The target is UPF0235 protein COA52_14510 from Alphaproteobacteria.

Target sequence: MAADDHSDLRLFIGDSRAFNLRVTPNASANKIKLDNGSGRVSTPNSPGDSSGKPDDEKILRIYVTCAPEDGKANKAVIKLLAKALGVPKSGLQVIRGHKSRTKTIAFL

Starting nanobody, numbered sequentially along the chain: QVQLQESGGGLVQPGGSLRLSCAASGSIFDVYLMGWYRQAPGKQREQVATITDDGSTNYADSVKGRFTISRDNAKNTVYLQMNSLKPEDTAVYYCNAVRFDSRDRFYDSWGQGTQVTVSS

All structures and effects on binding described here are computed predictions, not laboratory measurements.

The first variant, p.Phe106Asn + p.Asp108Glu, is predicted to bind far worse than the starting nanobody, which remains the template, the design on which new mutations are made. In the template's CDR3, Phe106 rests against target Ala18, Phe19, Asn20 and Thr104, while Asp108 forms a salt bridge with target Arg17. The variant has no reliable binding mode. Losing the ring or lengthening the acid could each be responsible.

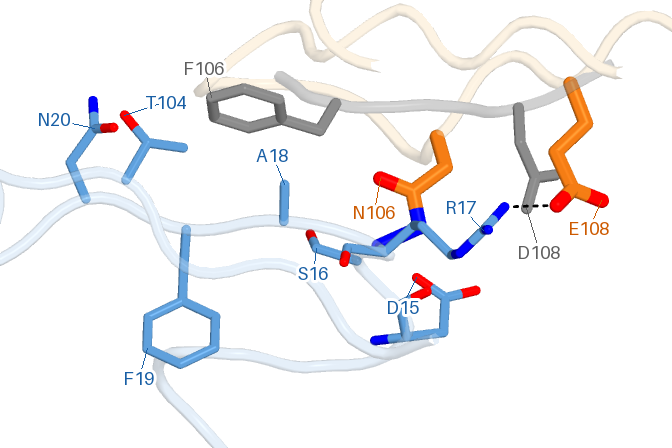
Binder p.Phe106Asn + p.Asp108Glu, with old side chains in gray, new ones in orange, and target residues including Arg17, Asn20 and Thr104 in blue. Here and below, any dashes link polar atoms that lie close in one sampled model; some don't hold up in repeat predictions, and the text doesn't count them.

With p.Leu33Ile + p.Phe106Leu, predicted affinity is much lower. Binder Leu33, in CDR1, normally touches target Ile95, but this variant cannot be placed with confidence. Both replacements are hydrophobic, which suggests that shape or size matters at one or both positions.

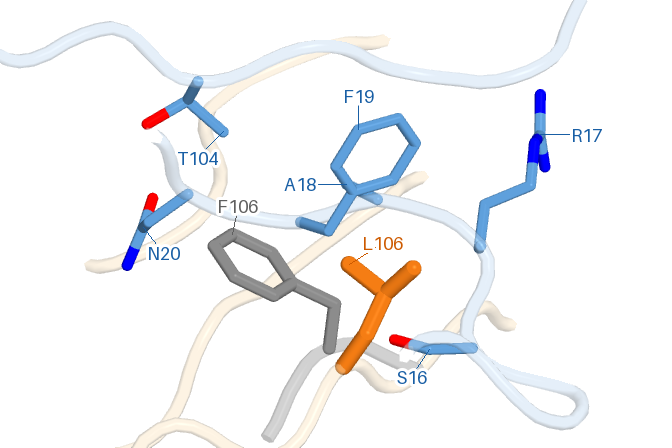
Binder p.Phe106Leu beside target Ala18, Phe19, Asn20 and Thr104.

The CDR3 mutation p.Tyr107Arg gives a large predicted gain and becomes part of the template. The tyrosine has no stable partner, whereas the arginine forms a salt bridge with target Asp15. A long, positive side chain appears well suited to reaching this acidic loop residue.

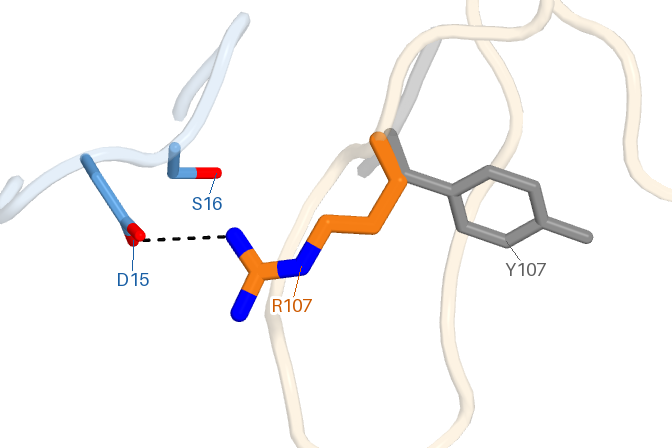
Binder p.Tyr107Arg with target Asp15 and Ser16.

Next, p.Tyr32His + p.Arg105Lys scores below the template. In CDR1, Tyr32 lies against target Ile95, Arg96 and Thr104 and hydrogen-bonds to that arginine. The smaller histidine keeps the bond but loses the packing. Binder position 105, in CDR3, only grazes the target around Phe12 and Ile13 with either side chain, so the lost packing is a plausible cause, though not an isolated one.

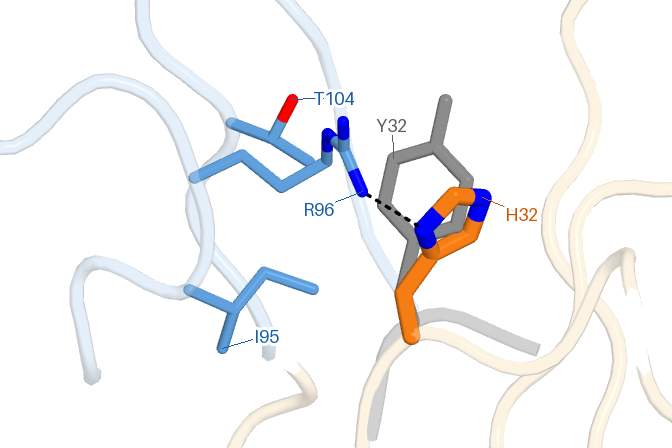
Binder p.Tyr32His with target Ile95, Arg96 and Thr104.

The variant p.Asn58Asp + p.Arg107Leu is far inferior by the score, and its position on the target is uncertain. Leucine cannot reproduce the salt bridge from binder Arg107 to target Asp15. The other mutation puts a negative charge in CDR2, where Asn58 skims target Gln93 and Leu108, and may add to the penalty.

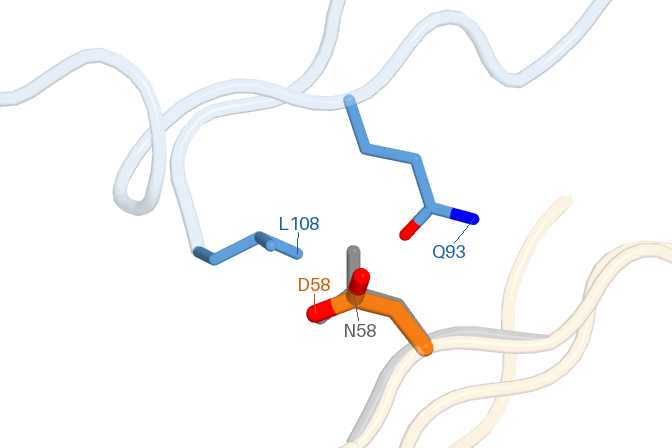
Binder p.Asn58Asp near target Gln93 and Leu108.

Combining p.Asp30Asn + p.Tyr32His + p.Arg105Lys + p.Phe106Tyr leaves predicted affinity about the same, and the template is kept. On the binder, position 30 has no lasting contact before or after, Lys105 stays peripheral, and His32 retains only packing against target Arg96. Binder Tyr106 keeps the phenylalanine's backbone hydrogen bonds to target Ser16 and Arg17, loses touch with target Phe19, and adds a hydrogen bond to target Asn20. Since p.Tyr32His + p.Arg105Lys alone is a predicted loss, the added mutations seem to compensate, perhaps through the new hydroxyl.

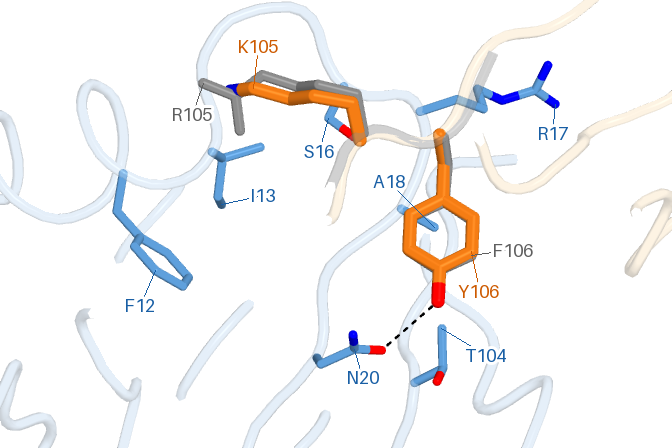
Binder p.Phe106Tyr + p.Arg105Lys with target Phe12, Ile13, Ser16, Arg17 and Asn20.

On its own, p.Asp104Gly is predicted to bind worse. Neither residue at this CDR3 position holds a steady contact, so the contacts do not explain the result.

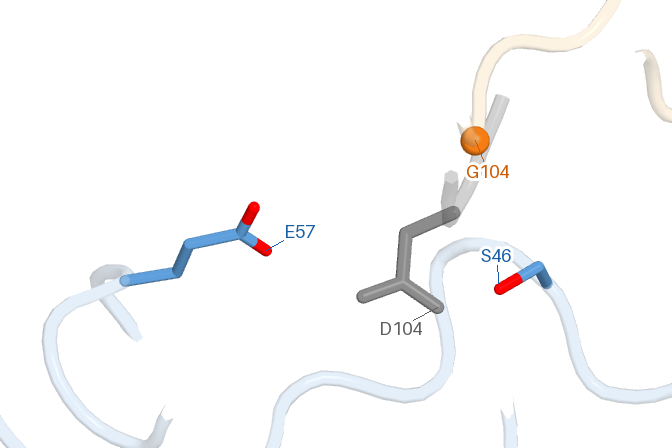
Binder p.Asp104Gly with target Ser46 and Glu57.

The pair p.Leu33Tyr + p.Arg107Leu scores far below the template and yields no dependable complex. The positive charge facing target Asp15 is again removed, while a larger ring replaces the leucine next to target Ile95. The effects of the two mutations cannot be separated.

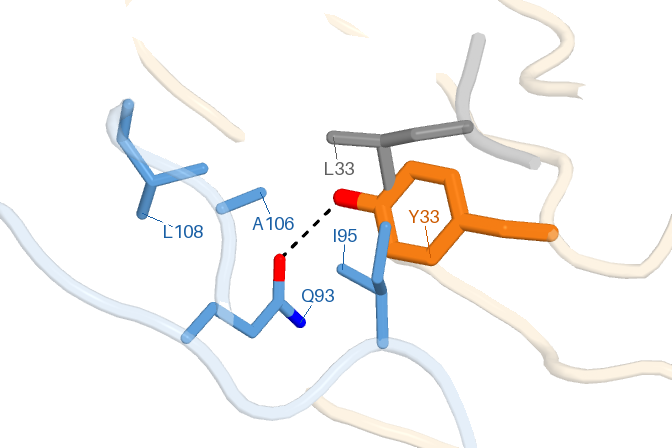
Binder p.Leu33Tyr among target Gln93, Ile95, Ala106 and Leu108.

The variant p.Phe29Ser + p.Asp54Glu + p.Ser56Ile + p.Phe100Glu is superior by the score and becomes the template. In CDR2, Ile56 packs against target His98, which serine only brushes, so a larger nonpolar side chain may fit better here. Binder position 54 still just grazes that histidine, position 29 remains without a partner, and Glu100 comes within light touch of target Asn20.

Unmutated binder residues also change partners. Asn58 settles against target Gln93, Arg103 forms a salt bridge with target Glu57, and Asp104 hydrogen-bonds to target Asn20, while Thr50 loses its packing with target Leu108. No single mutation can take the credit.

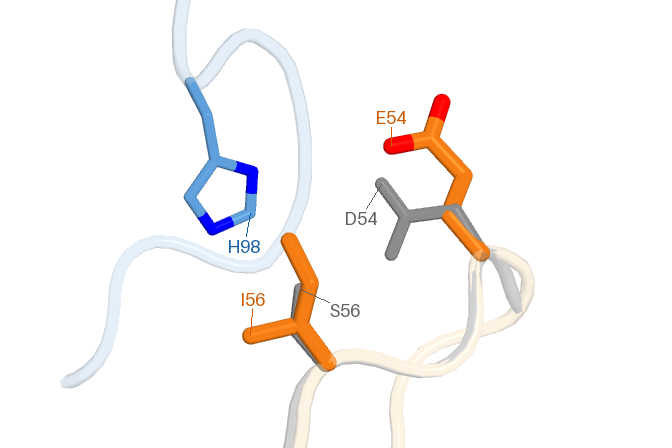
Binder p.Ser56Ile + p.Asp54Glu beside target His98.

Introducing p.Asp108Asn causes a large predicted loss. Binder Asp108 both lies against target Arg17 and pairs with its charge; with asparagine, no convincing binding mode emerges. Because the amide is nearly the same size as the acid, this single mutation points to the negative charge as the important feature.

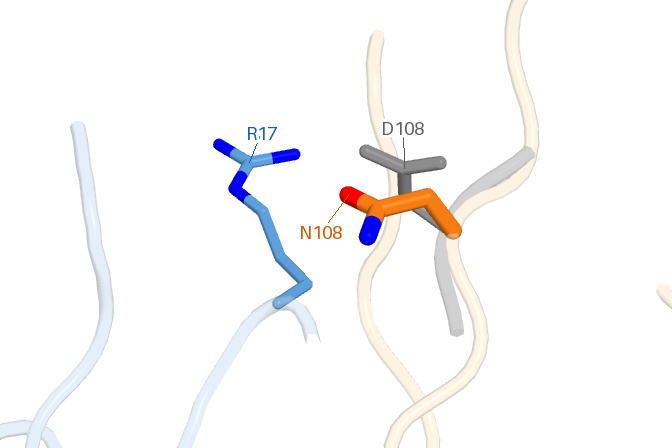
Binder p.Asp108Asn with target Arg17.

For p.Glu100Ile + p.Phe106Gln, predicted affinity is much lower and the bound arrangement is unresolved. Binder Glu100 hardly touches the template's partner, whereas Phe106 covers target Arg17, Ala18, Asn20 and Thr104. Exchanging that flat ring for a flexible polar chain is the likelier cause.

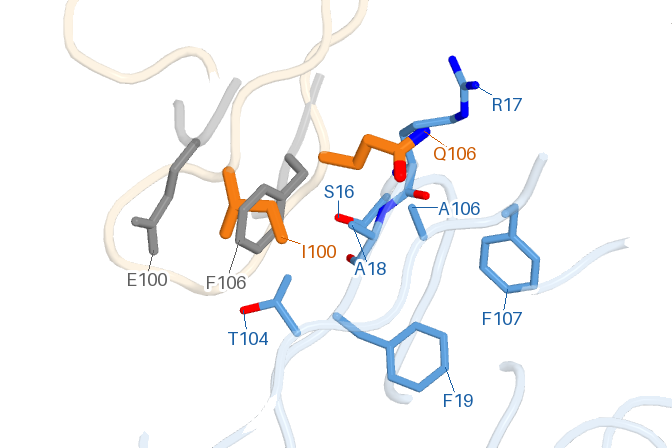
Binder p.Phe106Gln + p.Glu100Ile with target Arg17, Ala18, Phe19 and Thr104.

The combination p.Thr52Ile + p.Ile56Leu + p.Phe106Asp + p.Asp108Gly is predicted to bind far worse, with no trustworthy placement. It removes both the CDR3 ring and the acid that pairs with target Arg17. Those losses could mask any effect of the CDR2 mutations, where Thr52 meets target Ile95 and Ile56 meets target His98.

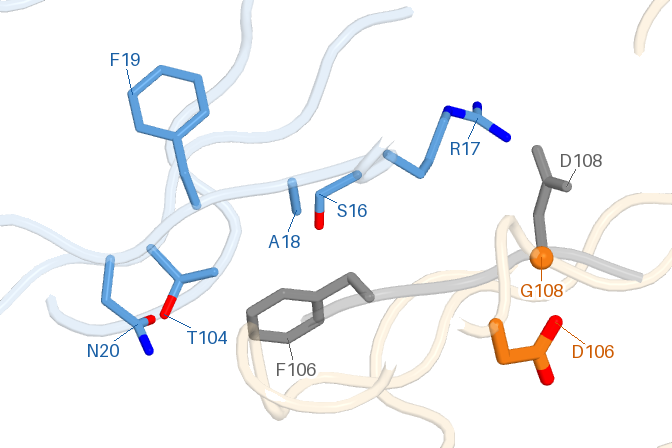
Binder p.Phe106Asp + p.Asp108Gly with target Ser16 through Asn20 and Thr104.

With p.Asp104Gly + p.Phe106Tyr, the variant scores above the template and replaces it. Binder Tyr106 preserves the backbone bonds and most of the ring packing, and now hydrogen-bonds to target Asn20 and Arg96. Binder Gly104 gives up the aspartate's bond to target Asn20. Elsewhere, binder Glu100 gains a salt bridge with target Arg96, while binder Tyr32 loses its hydrogen bond and keeps only its packing against that arginine.

The hydroxyl plausibly helps by linking polar residues on two target strands. The earlier predicted loss for p.Asp104Gly alone supports that reading, but comes from a different template.

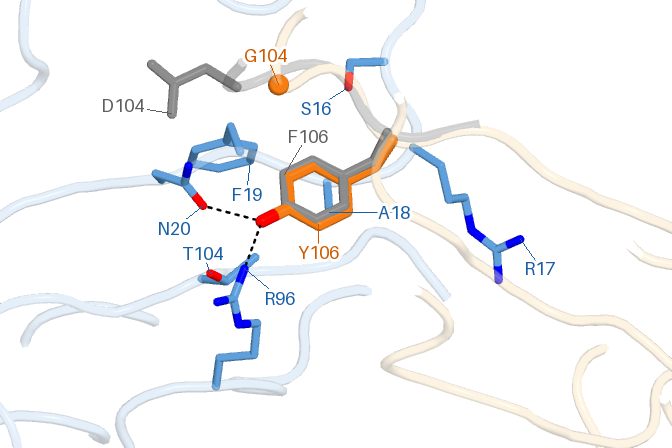
Binder p.Phe106Tyr + p.Asp104Gly with target Arg17, Asn20, Arg96 and Thr104.

The variant p.Tyr32Phe + p.Arg107Lys is far inferior by the score. Binder Phe32 still leans on target Arg96, and Lys107 still pairs with target Asp15, so the contacts leave the drop unexplained. Even conservative substitutions can carry a large predicted cost.

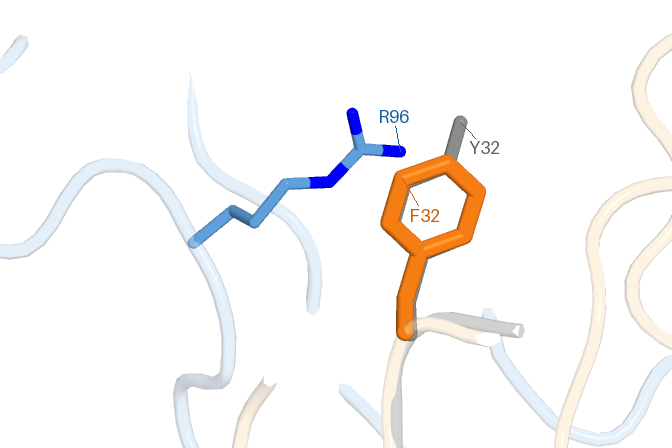
Binder p.Tyr32Phe beside target Arg96.

Making p.Leu33Arg + p.Thr57Arg brings a large predicted loss and no well-defined complex. In the template, Leu33 contacts target Ile95, while Thr57 in CDR2 scarcely reaches target Gln93. A positive charge probably sits poorly against the nonpolar isoleucine, although either new arginine could be at fault.

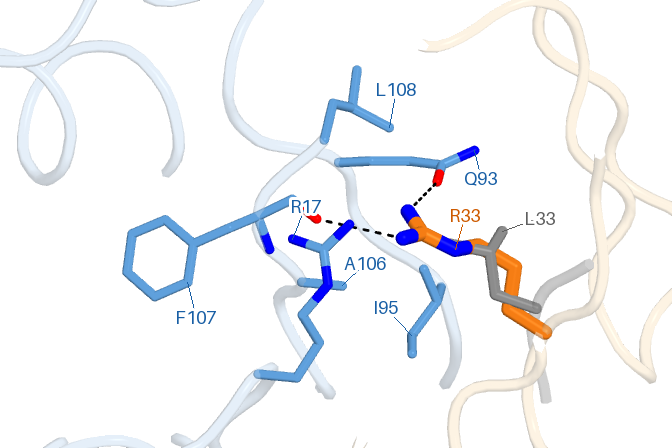
Binder p.Leu33Arg with target Arg17, Gln93, Ile95 and Leu108.

The set p.Tyr32Asp + p.Thr52Asp + p.Glu100Leu + p.Tyr106Phe scores far below the template. Binder Asp32 forms a salt bridge with target Arg96, Asp52 adds a hydrogen bond to target His98, and Glu54 bonds to the backbone of target Gly97. However, the binder loses its Tyr32 packing, its Glu100 salt bridge, and the Tyr106 bonds to target Asn20 and Arg96. The new polar contacts apparently do not repay these losses, perhaps partly because stripping water from added charges is costly.

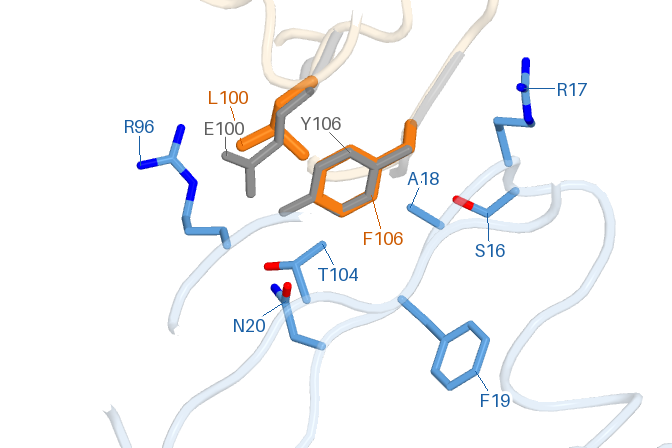
Binder p.Tyr106Phe + p.Glu100Leu with target Asn20, Arg96 and Thr104.

For p.Leu33Phe + p.Asn96Asp, predicted affinity is lower. Binder Phe33 extends beyond target Ile95 to target Gln93, Ala106 and Leu108, and Asp96 in CDR3 turns a hydrogen bond with target Arg17 into a salt bridge. Meanwhile, framework Gln47 loses its packing with target Leu108, and binder Tyr106 loses its bond to target Arg96. The local additions may come at the expense of the surrounding fit.

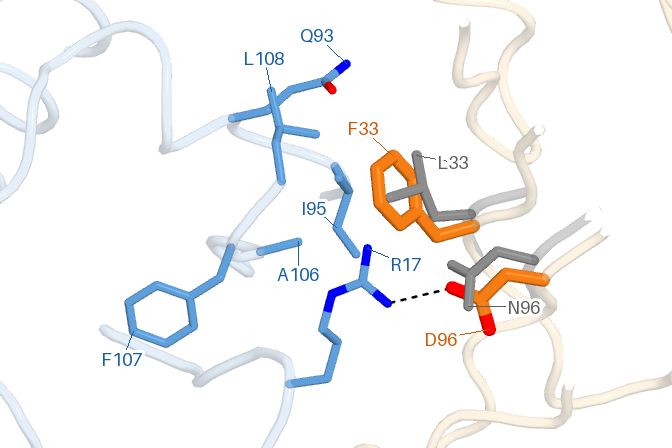
Binder p.Leu33Phe + p.Asn96Asp with target Arg17, Gln93, Ile95, Ala106 and Leu108.

The variant p.Tyr106Phe + p.Asp108Phe is predicted to bind far worse and finds no reliable position on the target. It removes the hydroxyl directed at target Asn20 and Arg96, along with the charge facing target Arg17. The result agrees with p.Asp108Asn, where neutralizing that acid alone gives a large predicted loss.

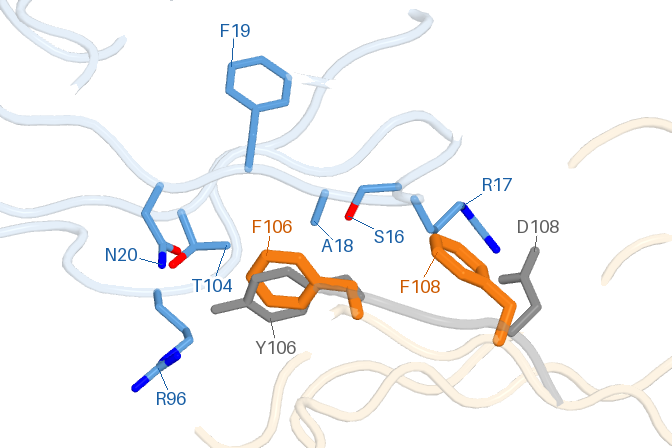
Binder p.Tyr106Phe + p.Asp108Phe with target Arg17, Asn20 and Arg96.

With p.Leu33Phe + p.Asn58Arg, the predicted loss is large. Binder Phe33 again spreads over the patch around target Ile95. Binder Arg58 keeps the contact with target Gln93, reaches target Leu108, and hydrogen-bonds to the backbone of target Ser90 and Leu92. Target Arg96 gains a salt bridge with binder Asp53 but loses its links to binder Glu100 and Tyr106. Both Phe33 variants lose that Tyr106 bond, suggesting that the ring disturbs the fit, though it is never tested alone.

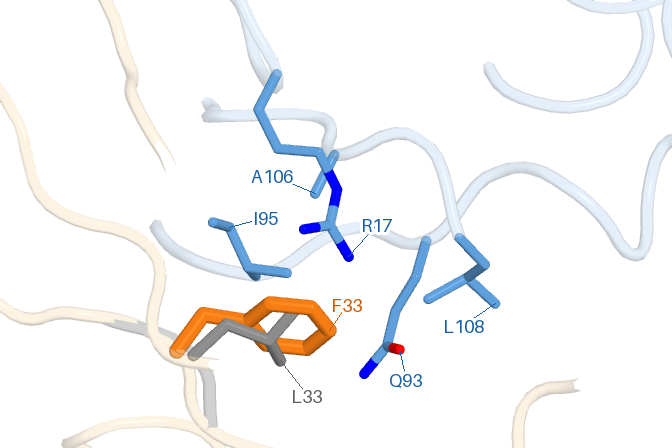
Binder p.Leu33Phe with target Gln93, Ile95, Ala106 and Leu108.

The best design overall is the template formed by adding p.Asp104Gly + p.Phe106Tyr. Relative to the start, it carries p.Phe29Ser + p.Asp54Glu + p.Ser56Ile + p.Phe100Glu + p.Asp104Gly + p.Phe106Tyr + p.Tyr107Arg. It is predicted to bind far better, with a confidently modelled interface.

Final sequence: QVQLQESGGGLVQPGGSLRLSCAASGSISDVYLMGWYRQAPGKQREQVATITDEGITNYADSVKGRFTISRDNAKNTVYLQMNSLKPEDTAVYYCNAVREDSRGRYRDSWGQGTQVTVSS

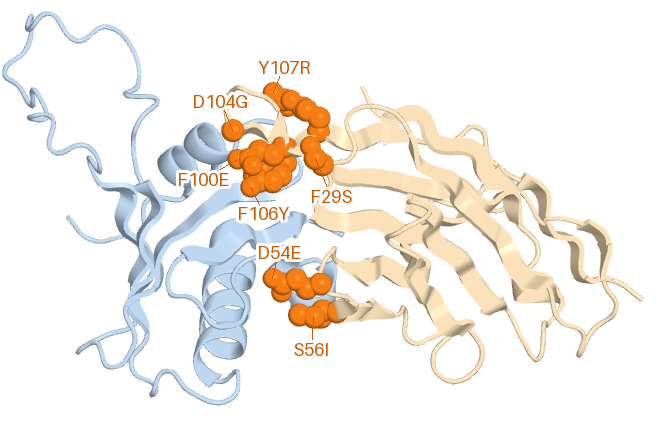
The whole final complex, with the target in pale blue, the binder in pale orange, and side chains that differ from the start as orange spheres.

Against this target, the predictions favor a CDR3 with an aromatic ring at 106, arginine at 107 for target Asp15, and aspartate at 108 for target Arg17. The two charged positions have the clearest support, each from a single mutation. At binder position 106, tyrosine appears preferable, combining ring packing with hydrogen bonds to target Asn20 and Arg96, while binder Glu100 supplies that arginine with an opposite charge.

Around this core, the favored binder places Tyr32 against target Arg96, the modestly sized Leu33 and Thr52 against target Ile95, and nonpolar Ile56 against target His98. Framework Tyr37 and Gln47 cover target Leu108 but are untested.

The predictions argue against neutralizing binder Asp108. With less certainty, because the mutations come in combinations, they also disfavor removing the binder's ring at 106, replacing Arg107 even with lysine, and adding bulk or charge at 33. New contacts are not enough to raise predicted affinity, and variants that trade away the Tyr106 bond to target Arg96 for them score below the template.